User: The site on this PqqD family protein from Nocardioides mixes greasy leucines with charged glutamates and small hydroxyl side chains. How can a nanobody cover the first without stranding the polar groups?

Target: MRIDDTTTLRRNPSALGTSTGDTMVLLDERGEYLELNPVGVSVWECLEQPTTFGALVLLLATEYGAAAAQVRGDVLPFLDELAERGLVLLT

Starting nanobody: QVQLVESGGGLVQAGGSLRLSCAASGFTFSTTNMGWYRQAPGKQRELVAAIGSRGNTNYADFVKGRFTISRGNAKNTVYLQMNSLSVEDTAVYYCATINLRRASPDKRNYWGQGTQVTVSS

Backbone model:
């Protein structure tokens, strides 16, 4: 894995998004839409400010009452997709 | 207005203990998730511990076993008990709300002013 607990995640400032109730739609750099389910929206909201992956996992685990290991497994592939689409920047 | 006021910081020798408190007002404390963050000089602010409104707790790997987050809903207060402190724990400690769902403008996260913790060797 290229993302570890110390990796800082941030929104690409050029990413465009619009909310639709409990969901959100993002426009990636290829002009394709990505719809976020409620958990995806929570991830995106966490990244309003730069946030490490470790902190993101702990915040989501606290919010949803879930084990950190489960959150890690669920969220990592989604973050990889956001990074691949240029919606999230890694440092 | 929302107000978070940290207290309990200070100078302590390595191996010592401190208890931080964060008095909260201006929002419904019992249904709000809370966290402690810290920022050392030249470093990014980092999550130390989080506590859900149901009392569920999560700790950053670097503090597990030494620190305990707790809450007193009757006193609208969140606590951080810090034991076995080392020089690496020196930082300004901040209390904050944790809200990952923005259904309304009043659901933003709020931060206290911080309290200094200094650990001498």

Advisor: It needs both nonpolar packing and polar partners. The structures and binding outcomes here are all predictions, with no measurements behind them. Each design mutates the reference, the best nanobody so far, numbered sequentially rather than by an antibody scheme.

User: In CDR3, N99 has no stable target contact. Is N99V good or bad for binding?

Advisor: Neither, by prediction, so the reference stays. V99 also finds no lasting partner, although binder R101 trades target E63 and Y64 for S42.

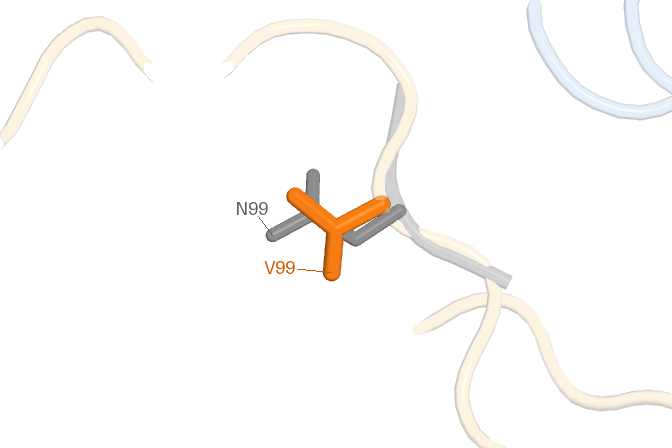
N99V, with no target residue near enough to draw; close-ups show old side chains gray, new ones orange and target residues blue. Dashes in these pictures mark polar contacts in a single prediction; some don't hold up in repeat predictions, and the text doesn't count them.

User: L100 rests against target S42, C46, L59, L60 and E63. Is L100N stronger, weaker or unchanged?

Advisor: About unchanged in the model, and not kept. N100 has no steady partner, but the nanobody shifts and its N99 hydrogen-bonds to target E63, perhaps compensating.

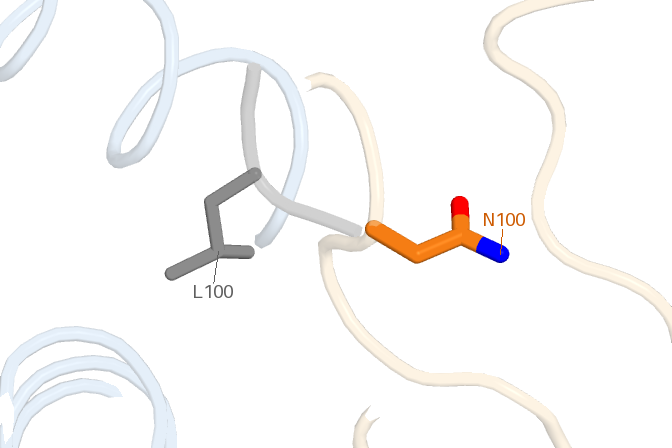
L100N, with the old binder overlaid on the new pose and no target residue in drawing range.

User: G52 grazes target T62, while binder R101, next to L100, salt-bridges target E63 and touches Y64. Does G52S/L100I/R101K improve binding?

Advisor: No, predicted binding is far worse, with no reliable pose. Even conservative swaps alter branching and reach, but no single mutation can be blamed.

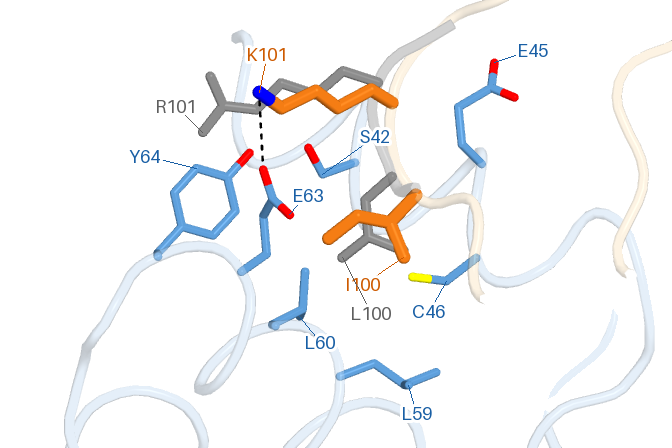
L100I and R101K among target S42, C46, L59, E63 and Y64.

User: In CDR2, I51 skims target T62, while N58 hydrogen-bonds to it and touches target L58. Is I51V/N58L likely to strengthen binding?

Advisor: No, it probably weakens it greatly, and no convincing pose emerges. Leucine's side chain cannot replace asparagine's hydrogen bond, which may contribute.

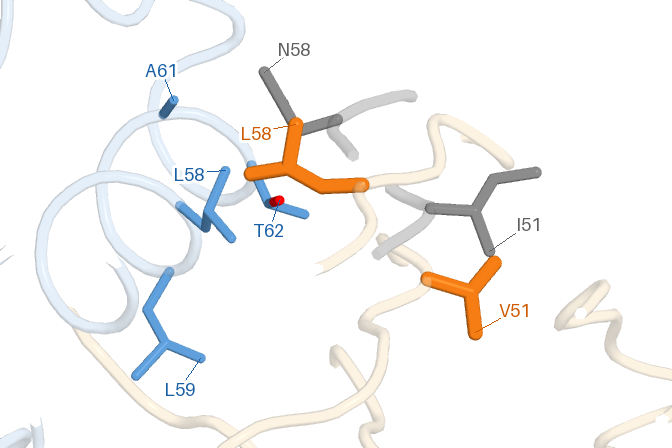
I51V/N58L beside target L58, L59, A61 and T62.

User: N33 in CDR1 hydrogen-bonds to target E63. Good or bad: N33S?

Advisor: Good, by prediction, and this becomes the reference. S33 keeps the bond, while binder R102 loses its salt bridge to target E48. The shorter donor may fit better, though the contacts don't explain the gain.

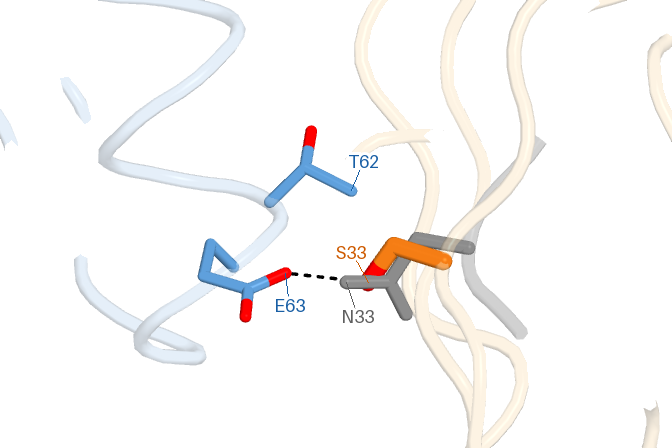
N33S beside target T62 and E63.

User: N58 bonds to target T62, and binder R101 now holds target E63 by both side chain and backbone. Where does N58L/R101Y fall: stronger, weaker or unchanged?

Advisor: Far weaker, as computed, without a dependable pose. Removing a hydrogen-bonding amide and a positive charge plausibly loosens both loops.

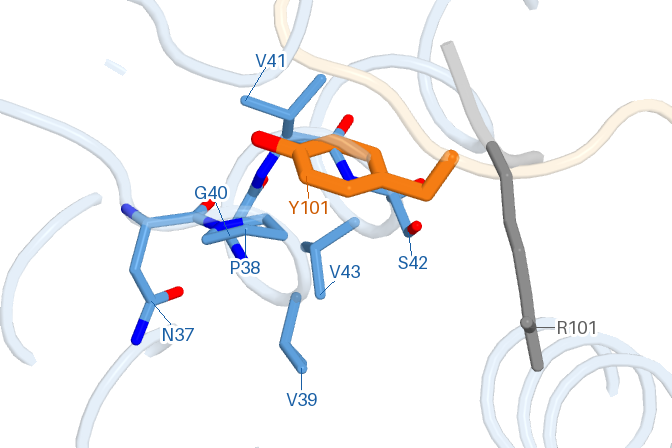
R101Y overlaid on the earlier pose, with target N37 through V43.

User: R101 pairs with target E63, and R102 pairs with target E45 and touches V41. Does R101M/R102E improve binding?

Advisor: No, modelled binding is much worse. M101 still lies against target E63 and Y64 but forms no salt bridge, and E102 disengages. This acidic surface probably disfavors the more negative loop.

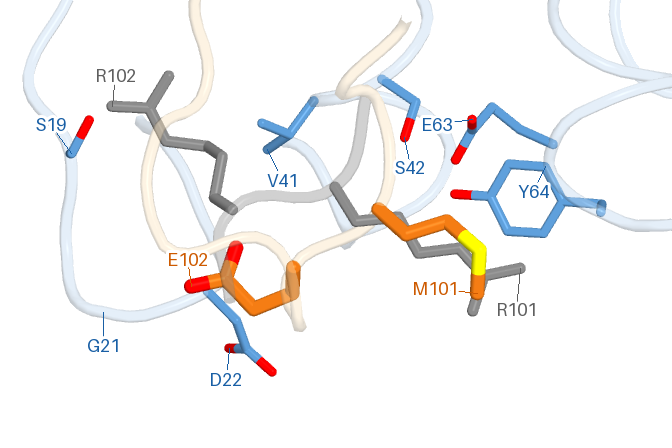
R101M/R102E with target S19, V41, S42, E63 and Y64.

User: N58 and R101 hold target T62 and E63, and L100 adds a backbone bond to target S42 to its packing. Is N58L/L100N/R101L likely to help?

Advisor: No, expect far weaker binding. The nanobody has no clear placement, perhaps because several anchors go together.

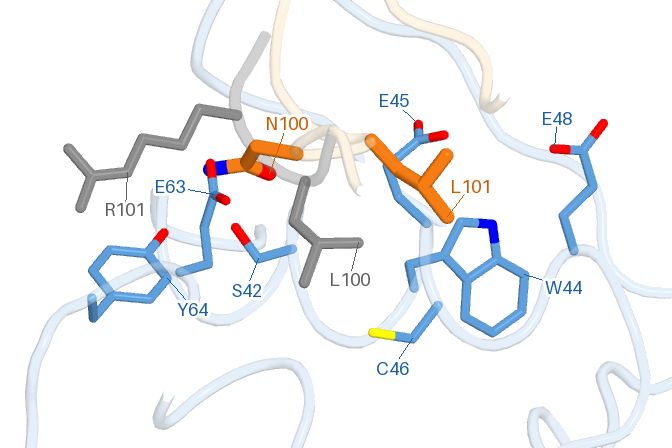
L100N and R101L overlaid on the earlier pose, near target S42, E45, C46 and E63.

User: L100 still covers the patch around target C46 and L59. Is L100N alone good or bad now that S33 is present?

Advisor: Bad, the prediction says. N100 finds no stable partner, and binder S33 and R101 lose hydrogen bonds to target E63. This mutation's effect apparently depends on the surrounding sequence.

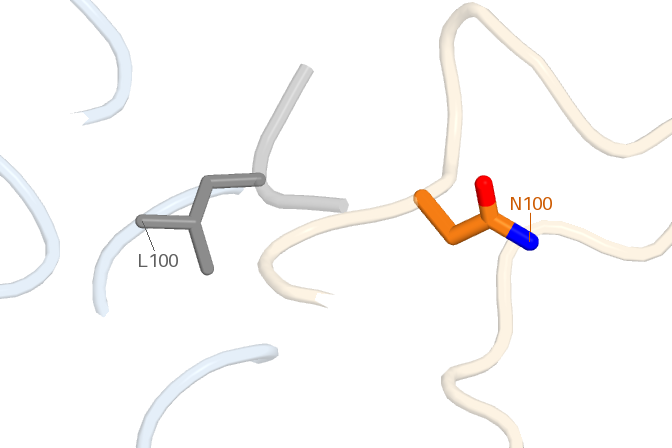
L100N, with the old binder placed on the new pose and no target residue close enough to show.

User: N56 hydrogen-bonds to the backbone of target T62, and R101 grips target E63. Stronger, weaker or no change for N56L/R101N?

Advisor: Much weaker in the model, with no trustworthy pose. Losing the amide, the charge or both could be responsible.

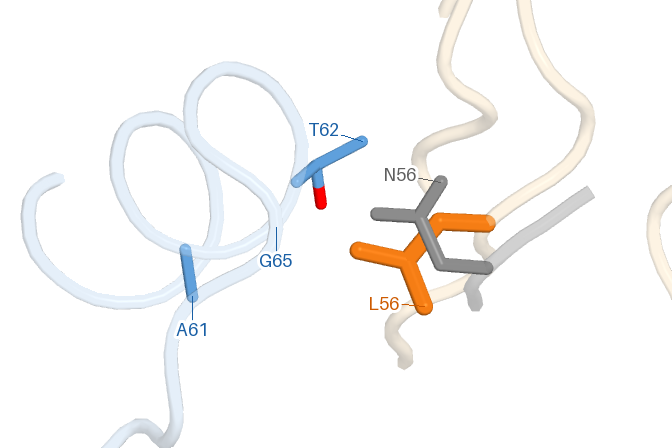
N56L near target A61, T62 and G65.

User: A50 sits against target T62, and I98 against target L59. Does A50S/I98L improve binding?

Advisor: No, computed binding is far worse and the pose uncertain. These spots may tolerate little change in polarity or shape, though the effects aren't separated.

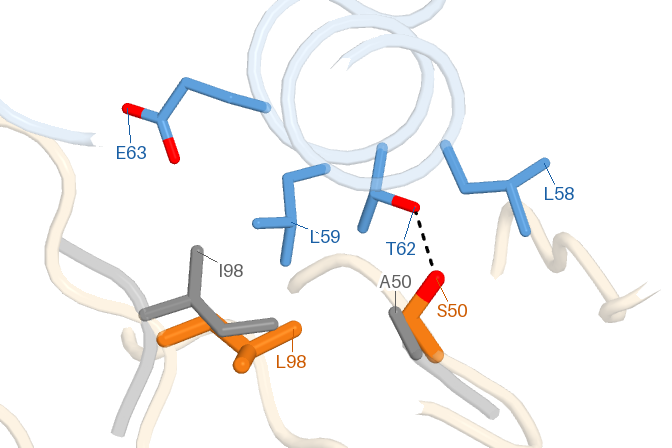
A50S/I98L with target L58, L59, T62 and E63.

User: Binder Y59 just brushes target L58, and K107 has no regular partner. Is Y59F/K107H likely to strengthen binding?

Advisor: Yes, that is the prediction, and this becomes the reference. F59 remains peripheral, while H107 settles against target E45. That suggests the histidine ring matters more, without isolating it.

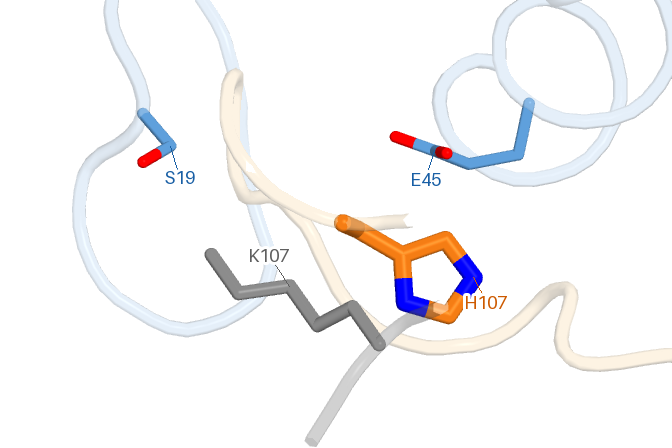
K107H beside target S19 and E45.

User: N58 bonds to target T62, L100 covers the patch around target C46, and A103 touches target V41 and bonds through its backbone to target S19. Good or bad: N58S/L100W/A103T?

Advisor: Very bad for predicted binding. S58 preserves the contacts, but W100 touches only target E45, and T103 lets go. The bulkier CDR3 side chains may not fit.

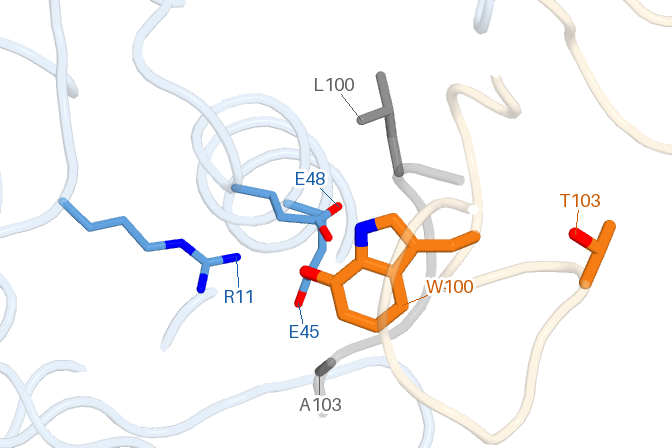
L100W and A103T near target R11, E45 and E48, with the old binder overlaid on the new pose.

User: F59 and N99 only graze target L58 and E45, respectively, while L100 retains its broad packing. How would you sort F59Y/N99V/L100N: stronger, weaker or unchanged?

Advisor: Stronger, as modelled, making it the reference. Y59 stays marginal, V99 meets target S42 and E63, and N100's backbone bonds to target E45. Binder Q44, I98 and H107 gain target P50, T62 and S19, respectively. Neither CDR3 mutation helps alone in earlier designs, so they may reseat the loop jointly, perhaps with H107.

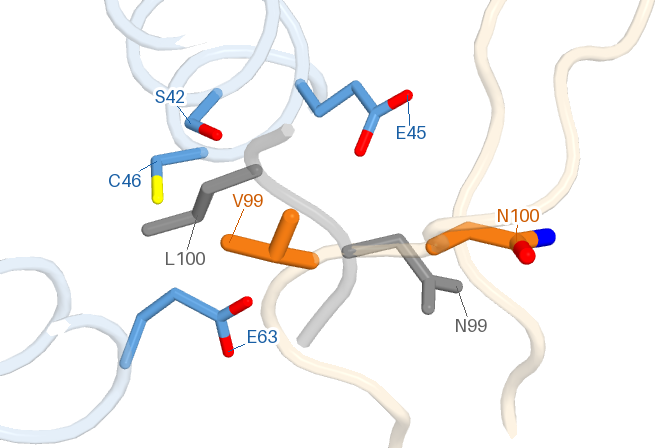
N99V and L100N near target S42, E45, C46 and E63, with the old binder overlaid on the new pose.

User: N100 has that backbone bond, and H107 now reaches target R11, S19, M24, V41 and E45. Does N100L/H107K improve binding?

Advisor: No, it is predicted to worsen it. L100 regains its patch, but K107 holds nothing steadily, and binder D61 approaches the like-charged target D5. The restored packing seemingly cannot repay losing histidine's network.

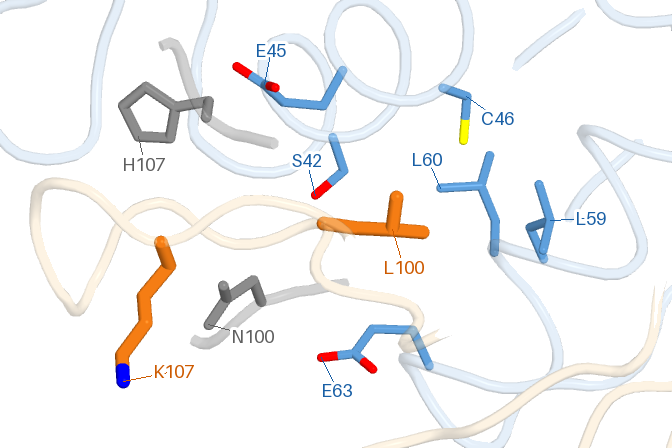
N100L/H107K near target S42, E45, C46 and L59, with the old binder overlaid on the new pose.

User: G52 lightly contacts target T62, and N58 engages target L58 and T62. Is G52Y/N58Y likely to strengthen binding?

Advisor: No, it is expected to weaken it sharply, leaving no credible pose. Large rings may crowd CDR2 against the target helix.

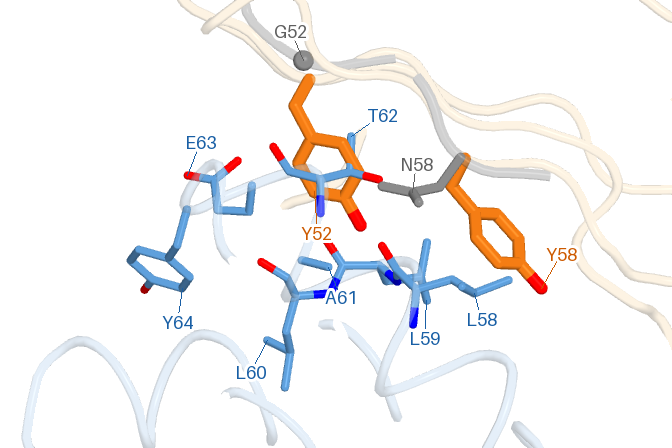
G52Y/N58Y overlaid on the earlier pose, along target L58 through Y64.

User: N56 and N58 both bond to target T62, and I98 contacts target L59 and T62. Good or bad: N56S/N58I/I98L?

Advisor: Bad by a wide predicted margin, with the placement unresolved. Disturbed hydrogen bonding around target T62 is one possible cause, and altered packing another.

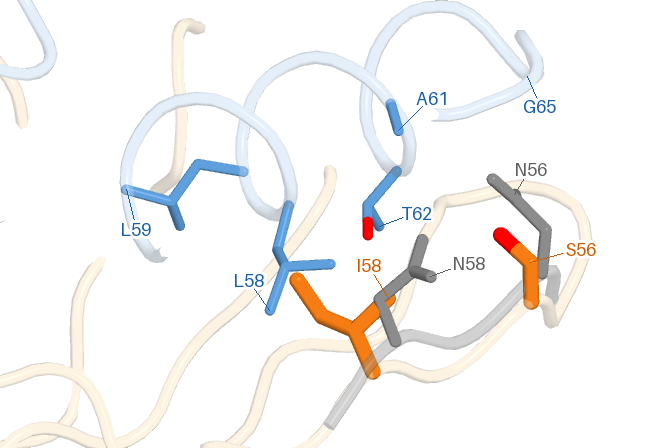
N56S and N58I beside target L58, L59, A61, T62 and G65.

User: Which design comes out best, and what does this target want?

Advisor: The best carries N33S/N99V/L100N/K107H. It is predicted to bind far better than the start, with a confidently modelled interface.

Final nanobody: QVQLVESGGGLVQAGGSLRLSCAASGFTFSTTSMGWYRQAPGKQRELVAAIGSRGNTNYADFVKGRFTISRGNAKNTVYLQMNSLSVEDTAVYYCATIVNRRASPDHRNYWGQGTQVTVSS

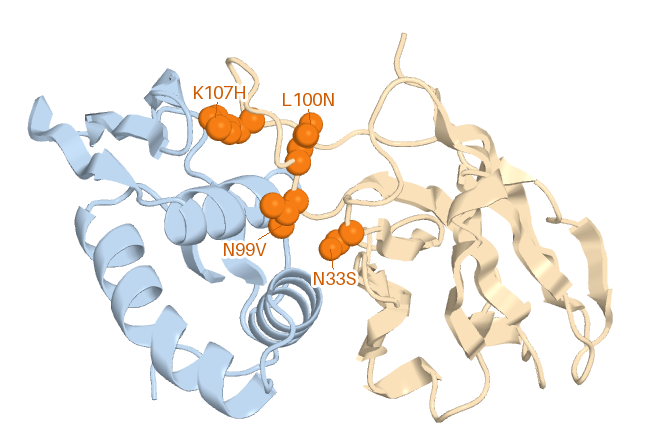
The final complex, with the target pale blue, the binder pale orange and side chains that differ from the start as orange spheres.

The predictions favor nonpolar binder L47, A50 and I98 against the target helix bearing L58, L59 and T62, bordered by compact polar groups: N56 and N58 for target T62, and S33 for target E63. They also favor positive R101 opposite that glutamate.

In CDR3, they prefer V99, N100 and H107 as a set, with valine packing, a backbone bond from position 100, and a histidine ring that both packs and hydrogen-bonds around target S19 and E45. Binder R108, N109 and W111 extend the interface to target E48.

They disfavor hydrophobic or bulky replacements for the CDR2 asparagines, stripping positive charge from positions 101 and 102, and giving up L100 without supporting changes. Most of these warnings come from combined mutations, so the share of each position remains uncertain.